# Editing a minibinder against arsenate-mycothiol transferase ArsC2

The target is arsenate-mycothiol transferase ArsC2 from Desulfovibrionaceae.

Target sequence: MDRIRVLFVCRHNSGRSQIAEAFLTRFGQGRFEARSAGTEPTAVDPLVIQAMAEVDVDLRGKAAADVRDLLHDSPPYHYVITTSGPDVLKDLPQLPARTARLNWAFPDPEYVTGSKDEQLAAARAIRDDIRTQVIRFLNDF

Starting binder sequence: PPVTPARLREAARELRERRGVDEKDPILARILDGLADRIEREGDSPELQQAARYFVARHRRRQAEQ

In silico complex, binder last:
């Protein structure tokens, strides 16, 4: 039982880190134990639910989690990967020495204004780039 | 360096001038204009800058792929 444990972190756990968790779980071929959390968790964004449903991932009813609740998990995570930028990590408790820290900076789709179509298009673009980044990460294993 | 509303609008204009190359280009152009409008209306922020840099970089990647 040698699964690689990965925790994705953004501010709200409403989009970016949820998307990354879902894709690593889907494409990781059982080799990874993926979780996601936020420093100020809220709820999964409806636009993210819609964008992920288009690629056959159902996030309806998935809860946002507080990163502080997960950092004490045992065994420790092998990777903590921020999906919003490195500033979110300065609000975290000290990570175990053996945990690798990576930063995959993606914008929050919430900051794209305009019609529903434009907001959804932004969510799709961010979803697709996170998928590419997850596949790239997987190629290292 | 900060991405200005002027830079965002220039990127949007470049995308519109390439109309017909990728059906997603008109939507990306509207997103870029929307970010410019939001920065002008609400003021800049780290979150808006992150989005601005991301969508400008995505525009540049699409140009390079052609």
């Amino acid at each position: 039982m040698d699964r690689i444990r990965v925790l994705f972190v953004c501010r709200h756990n409403s989009g970016r880190s949820q998307i990354a968790e879902a894709f690593l779980t889907r494409f990781g071929q059982g080799r990874f134990e993926a979780r996601s959390a936020g420093t100020e968790p809220t709820a999964v964004d409806p636009l993210v639910i819609q964008a992920m449903a288009e690629v056959d991932v159902d996030l309806r009813g998935k809860a946002a989690a507080d990163v502080r609740d997960l950092l004490h998990d045992s065994p420790p995570y092998h990777y903590v990967i921020t999906t919003s930028g490195p500033d979110v990590l300065k609000d975290l408790p000290q990570l175990p020495a053996r945990t690798a820290r990576l930063n995959w900076a993606f914008p929050d789709p919430e900051y794209v204004t305009g019609s529903k179509d434009e907001q959804l298009a932004a969510a799709r673009a961010i979803r697709d780039d996170i998928r590419t980044q997850v596949i790239r990460f997987l190629n290292d294993f | 360096p900060p991405v200005t509303p002027a830079r965002l609008r220039e990127a949007a204009r470049e995308l519109r001038e390439r109309r017909g190359v990728d059906e997603k280009d008109p939507i990306l152009a509207r997103i870029l204009d929307g970010l410019a409008d939001r920065i002008e209306r609400e003021g800049d922020s780290p979150e808006l800058q992150q989005a601005a840099r991301y969508f400008v970089a995505r525009h540049r990647r699409r140009q390079a792929e052609q």

All structures and binding effects below are computed predictions, not measurements.

## p.Leu48Phe + p.Arg58Leu

The binder bearing these two helix 3 edits is predicted to stick to the target better than the starting sequence. Phe48 lies against target Tyr111, as leucine did. Leu58 gives up arginine's salt bridge to target Asp129 and only grazes target Ala125. That bridge appears dispensable, though the contacts do not explain the gain. This mutant becomes the parent sequence, on which further edits are made.

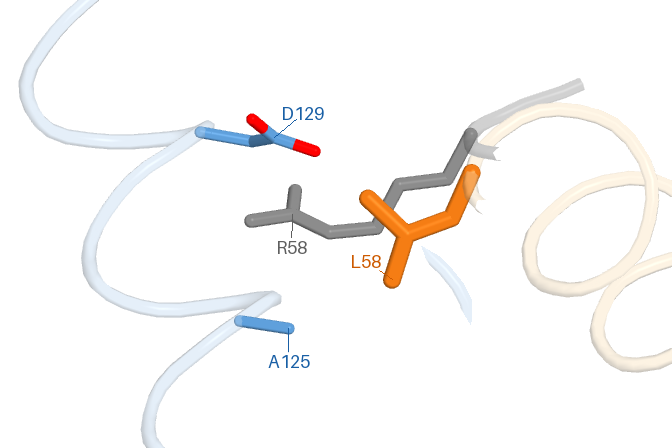
p.Arg58Leu, with the old side chain in gray, the new one in orange, and target Ala125 and Asp129 in blue. The close-ups each come from a single predicted structure, whose polar contacts are dashed; a bond that most other predictions lack is treated as absent in the text.

## p.Leu35Ala + p.Glu47Gln

Here the two edits lower predicted binding, and neither is kept. Ala35 loses a faint contact with target Tyr111. Gln47 still meets that ring but, being neutral, forfeits the salt bridge to target Arg11. Packing also lapses between binder Ile31 and target Val112, and between binder Gln50 and target Phe106.

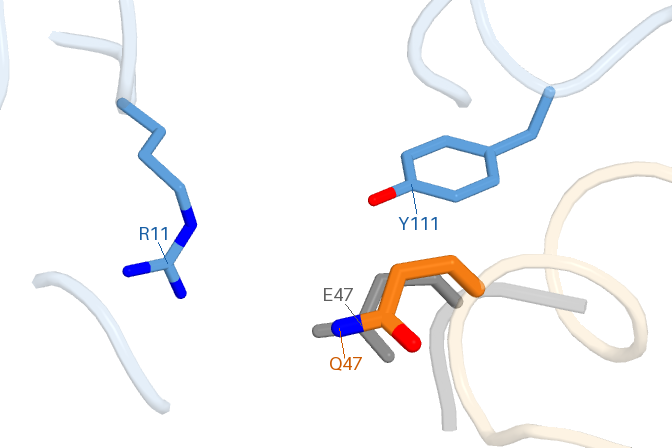
p.Glu47Gln beside target Arg11 and Tyr111.

## p.Glu47Val + p.Ala51Tyr

With this pair, the modelled association seems to deteriorate sharply, so the parent sequence stays. The mutant cannot be placed reliably, leaving the causes to inference. Valine cannot pair with target Arg11, and tyrosine may crowd the spot where binder Ala51 brushes target Pro107 and Tyr111.

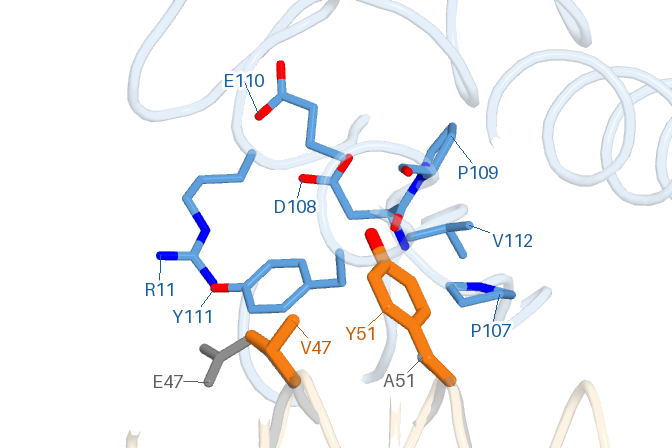
p.Glu47Val + p.Ala51Tyr laid onto the parent pose, near target Arg11, Pro107 and Tyr111.

## p.Arg38Ile + p.Gln50Trp

This mutant is expected to stick far worse than the parent sequence and is dropped. No dependable binding geometry emerges. In the parent, Arg38 hydrogen-bonds to the target backbone at Tyr111, and Gln50 does so at target Ser84 and Phe106. Isoleucine's side chain cannot make such bonds, and tryptophan probably cannot mimic glutamine's slender amide.

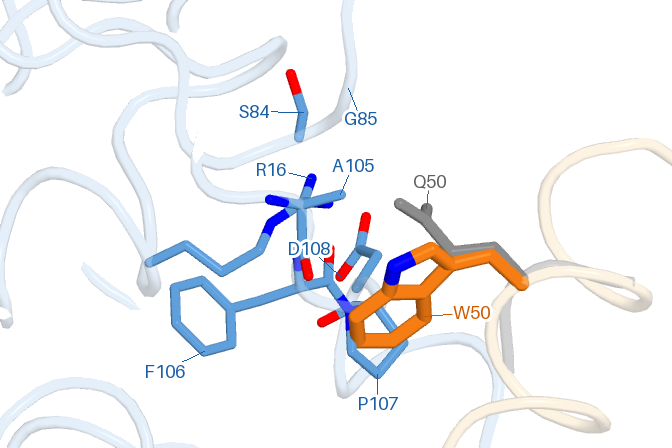
p.Gln50Trp laid onto the parent pose, near target Ser84, Phe106 and Pro107.

## p.Tyr54Met + p.Phe55Met

Replacing both rings lowers computed binding, so the parent sequence stands. Binder Tyr54 rests against target Pro107, Ile126 and Asp129, hydrogen-bonding to that aspartate and the target's Ala125 backbone, while binder Phe55 covers target Val112 and Ala122. The mutant docks differently, with Met54 on target Ala105 and Phe106 and Met55 on target Pro107. The rings may therefore help set the binder's orientation.

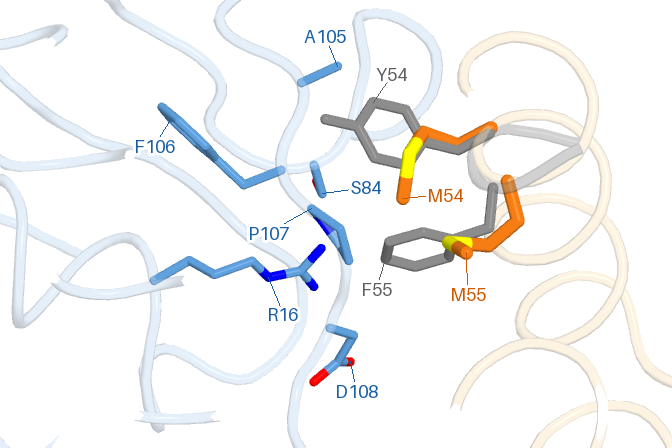
p.Tyr54Met + p.Phe55Met near target Ala105, Phe106 and Pro107, with the parent laid onto the new pose.

## p.Arg38Thr + p.Phe55Ile

With these edits, the predicted association deteriorates greatly, and both are discarded. The mutant's placement is uncertain. Threonine is probably too short to reach the backbone of target Tyr111, and branched isoleucine may cover target Val112 and Ala122 less well than a flat ring.

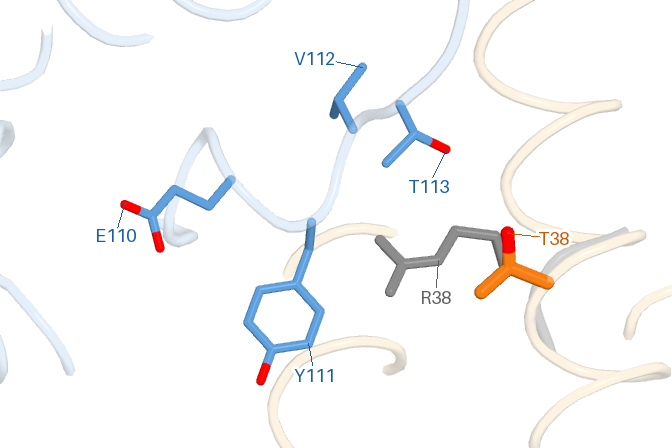
p.Arg38Thr laid onto the parent pose, near target Tyr111 and Thr113.

## p.Ile27Tyr + p.Gln50Asp

The binder bearing this pair is predicted to stick far worse, leaving the parent sequence unchanged. Position 27 trades its contact with target Glu118 for target Ala121. Asp50 hydrogen-bonds to the target backbone at Gly85 instead of Ser84 and Phe106. Aspartate is shorter than glutamine and lacks its hydrogen-bond donor, which may contribute.

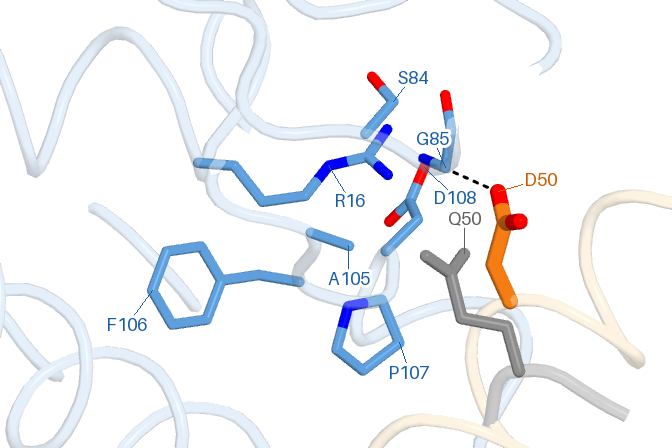
p.Gln50Asp beside target Ser84, Gly85 and Phe106.

## p.Pro1Met + p.Lys24Ser + p.Gly34Leu

Here the three edits lower modelled binding steeply, and none is retained. Positions 1 and 24 make no stable target contact before or after. Leu34 gains packing against target Glu118, and binder Ile27 gains target Ala121. These added contacts do not explain the decline.

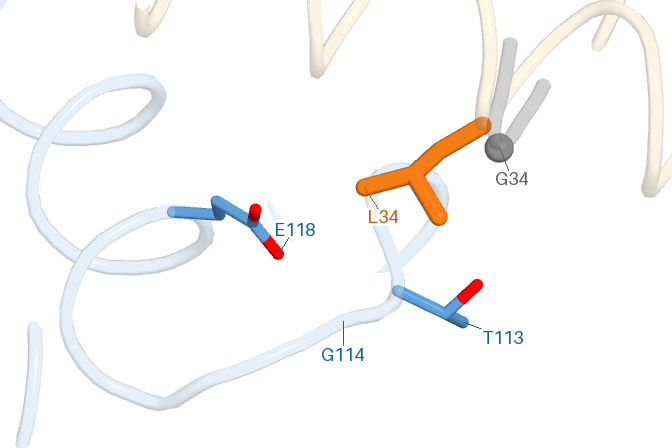
p.Gly34Leu beside target Thr113, Gly114 and Glu118.

## p.Phe48Leu + p.Ala57Asp + p.Gln63Met

With these three edits, the computed association seems to improve, and the mutant becomes the parent sequence. The restored Leu48 still meets target Tyr111, and binder Arg38 regains its packing on that ring. Positions 57 and 63 have no lasting target contact in either form. The recovered packing may help, but no single edit can be credited.

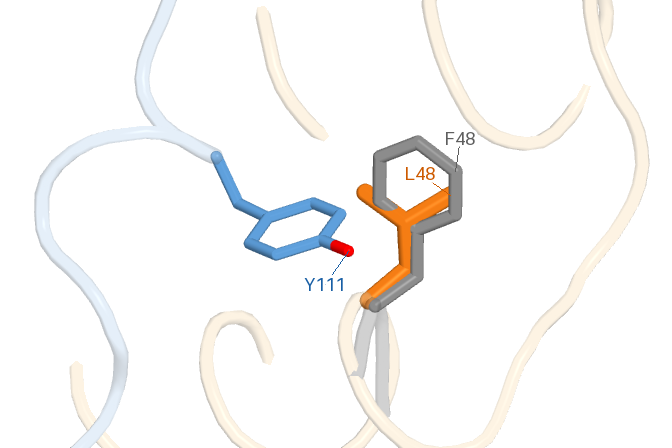
p.Phe48Leu beside target Tyr111.

## p.Pro26Leu + p.His59Gln

The binder bearing both edits is predicted to stick better and becomes the new parent sequence. Neither position steadily touches the target before or after, so contacts offer no explanation. Leucine generally suits a helix better than proline, making an indirect effect through helix 2 possible.

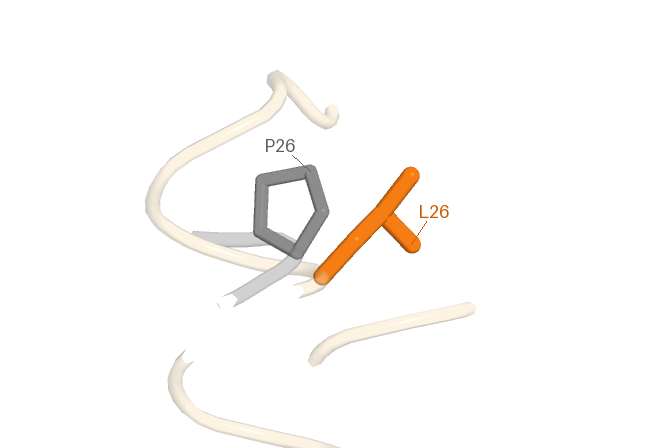
p.Pro26Leu, with no target residue near enough to draw.

## p.Tyr54Arg + p.Phe55Met

Here the pair greatly lowers predicted binding and is rejected. Arg54 forms a salt bridge with target Asp129 and a hydrogen bond with target Gln133, while Met55 leaves target Val112 and Ala122 for Pro107. The pose shifts, adding some contacts but breaking others, including binder Arg38's bond to the target Tyr111 backbone. The new interactions apparently cannot replace the aromatic fit.

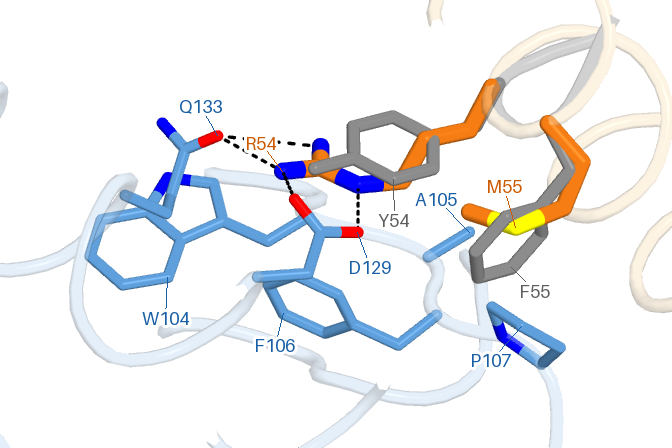
p.Tyr54Arg + p.Phe55Met near target Pro107, Asp129 and Gln133, with the parent laid onto the new pose.

## p.Arg30Lys + p.Ile31Glu + p.Gln50Leu

With this set, the modelled association seems to deteriorate, so the parent sequence stays. Lys30 touches target Glu118 without arginine's salt bridge. Glu31 keeps isoleucine's contacts but brings negative charge to target Val112 and Glu118, one nonpolar and the other acidic. Leu50 lies against target Ala105, Phe106 and Pro107 but loses glutamine's backbone bonds. Any of these could contribute.

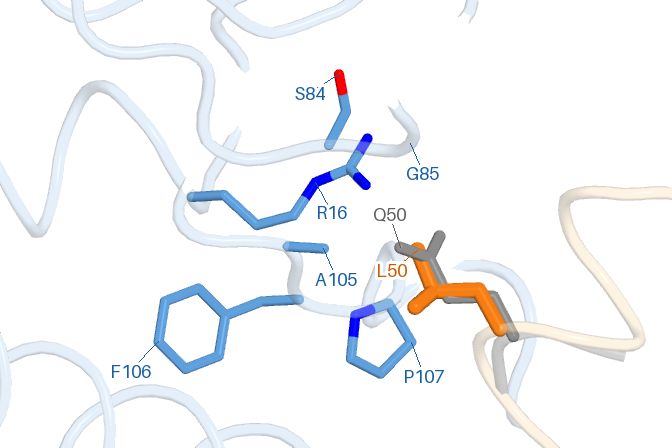
p.Gln50Leu beside target Ser84, Ala105, Phe106 and Pro107.

## p.Pro2Arg + p.Val21Ala + p.Ile27Pro

This mutant is expected to stick worse than the parent sequence and is set aside. Loop positions 2 and 21 have no stable target partner either way. Binder Ile27 leans on target Asp117 and Glu118, whereas Pro27 merely skims target Ala121 and may also disturb helix 2.

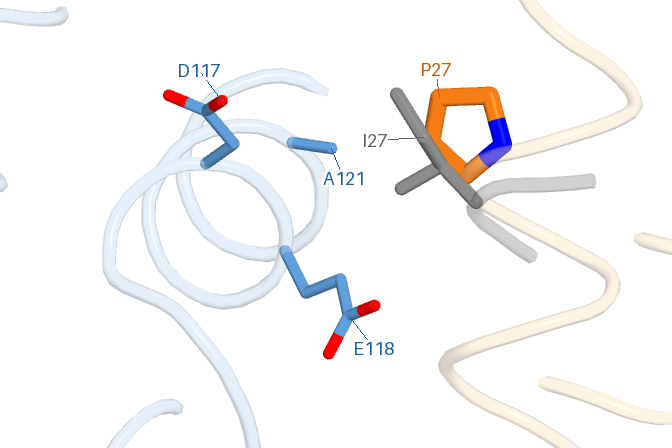
p.Ile27Pro beside target Asp117, Glu118 and Ala121.

## p.Leu26Arg + p.Ile27Arg + p.Ala51Leu

Here the edits lower computed binding sharply and are not kept. Position 26 remains out of steady contact, Arg27 gains a salt bridge to target Asp117, and Leu51 presses on target Pro107, Tyr111 and Val112. However, binder Ile31 and Phe55 lose target Val112, and binder Leu48 loses target Tyr111. Bulk at position 51 may prop its neighbours away.

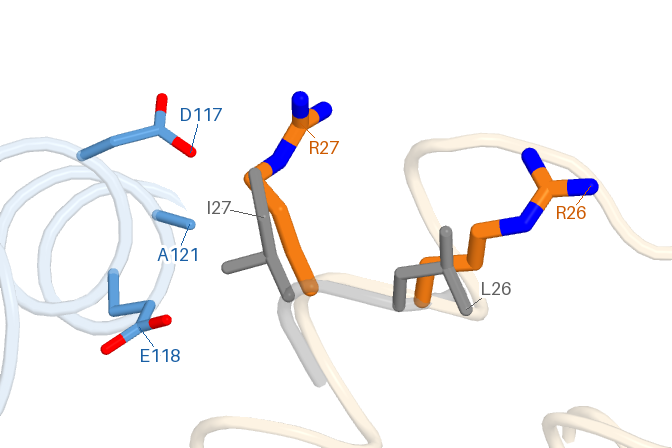
p.Leu26Arg + p.Ile27Arg with target Asp117, Glu118 and Ala121.

## p.Leu48Phe + p.Gln50Trp + p.Tyr54Met

With these edits, the predicted association deteriorates severely, and the parent sequence stands. No trustworthy pose is found. Phe48 was tolerated earlier, so suspicion falls on replacing binder Gln50 and Tyr54, which both hydrogen-bond to the target backbone.

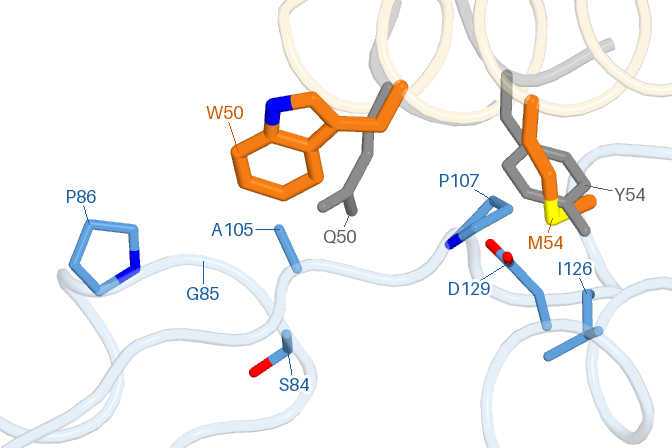
p.Gln50Trp + p.Tyr54Met with target Ser84, Pro107, Ile126 and Asp129.

## p.Ile31Gly + p.Ala51Leu

The binder bearing this pair is modelled to stick far worse and is discarded. Its docking is unresolved. Glycine removes the side chain that meets target Val112 and Glu118 and may loosen helix 2, while Leu51 again adds bulk near target Pro107 and Tyr111.

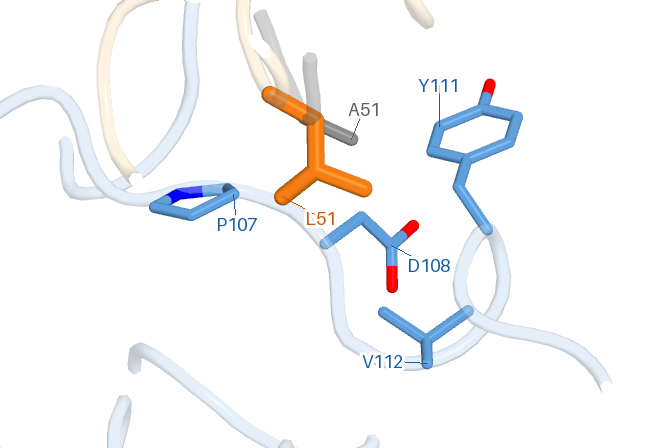
p.Ala51Leu beside target Pro107, Tyr111 and Val112.

## p.Arg30Glu + p.Ala51Tyr

Here the two edits greatly lower expected binding, and neither carries forward. Glu30 replaces the salt bridge to target Glu118 with a close approach of like charges. Tyr51 meets target Pro107, Tyr111 and Val112, hydrogen-bonding to the valine's backbone. Yet binder Ile31 loses that valine and binder Gln50 loses its bond to target Ser84, suggesting crowding alongside repulsion.

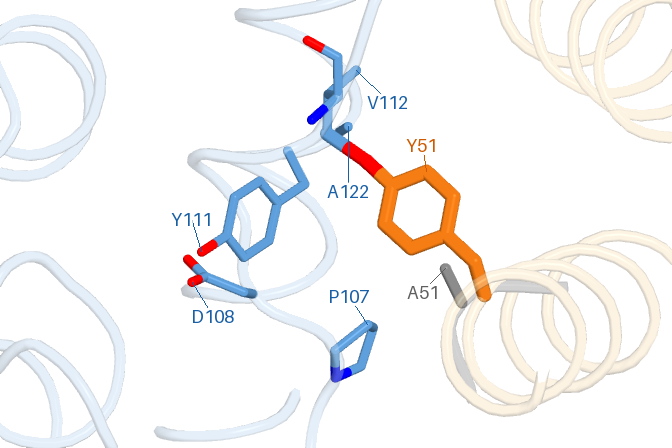
p.Ala51Tyr beside target Pro107, Tyr111 and Val112.

## p.Ile31Val + p.Glu47Val

With two valines, the computed association seems to deteriorate steeply, so the parent sequence stays. Val31 still touches target Val112 and Glu118, and Val47 still touches target Tyr111. The visible loss is the salt bridge to target Arg11, although valine's smaller size and weaker helix preference may also matter.

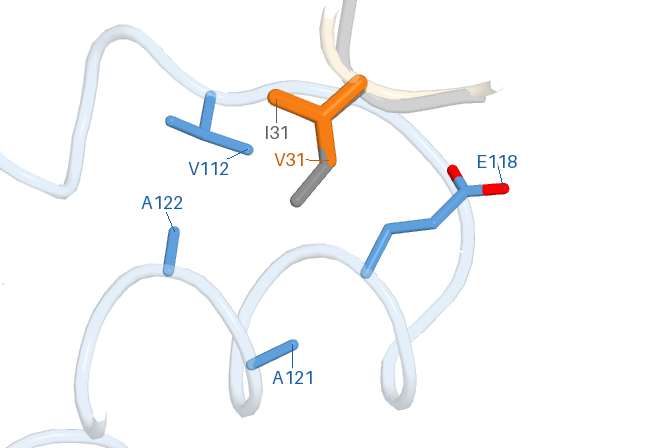
p.Ile31Val beside target Val112, Glu118 and Ala122.

## p.Ile31Phe + p.Leu48Lys + p.Arg61Lys

This mutant is predicted to stick far worse than the parent sequence and is dropped. In a shifted pose, Phe31 moves onto target Pro107, Asp108 and Tyr111. Lys48 loses contact with that tyrosine, Lys61 lacks arginine's salt bridge to target Asp129, and binder Gln50 loses its bond to target Ser84. The edits' separate effects cannot be resolved.

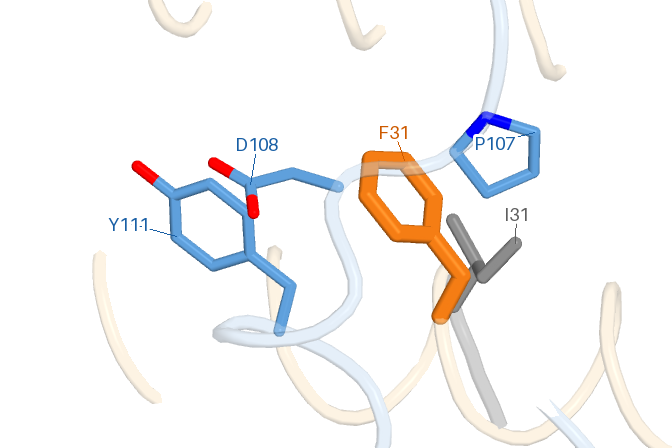
p.Ile31Phe near target Pro107, Asp108 and Tyr111, with the parent laid onto the new pose.

## The best design

The best design carries p.Pro26Leu + p.Ala57Asp + p.Arg58Leu + p.His59Gln + p.Gln63Met and is predicted to bind far better than the starting sequence. Its interface is confidently modelled, yet none of these residues makes a substantial target contact, so the benefit may be indirect.

Final binder sequence: PPVTPARLREAARELRERRGVDEKDLILARILDGLADRIEREGDSPELQQAARYFVDLQRRRMAEQ

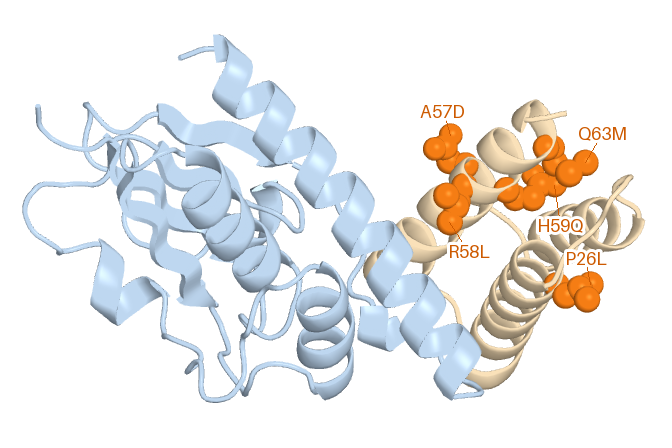
The final complex, with the target pale blue, the binder pale orange, and side chains that differ from the start as orange spheres.

## What ArsC2 wants from a binder

Every mutant combines edits, so individual preferences are inferred. On binder helix 3, the predictions favor an amide at Gln50 for the target backbone at Ser84 and Phe106, and an acid at Glu47 for target Arg11. They favor aromatic rings at Tyr54 and Phe55, spanning target Pro107, Val112, Ala122 and Ile126, with binder Tyr54 and Arg61 engaging target Asp129. Position 48 accepts leucine or phenylalanine against target Tyr111.

On binder helix 2, they favor isoleucine at positions 27 and 31 for packing around target Glu118, Arg30 for a salt bridge to it, and Arg38 for the backbone of target Tyr111.

The predictions disfavor enlarging binder Ala51 or possibly Gly34, placing acids beside target Glu118, and trading the established backbone hydrogen bonds or aromatic packing for new contacts.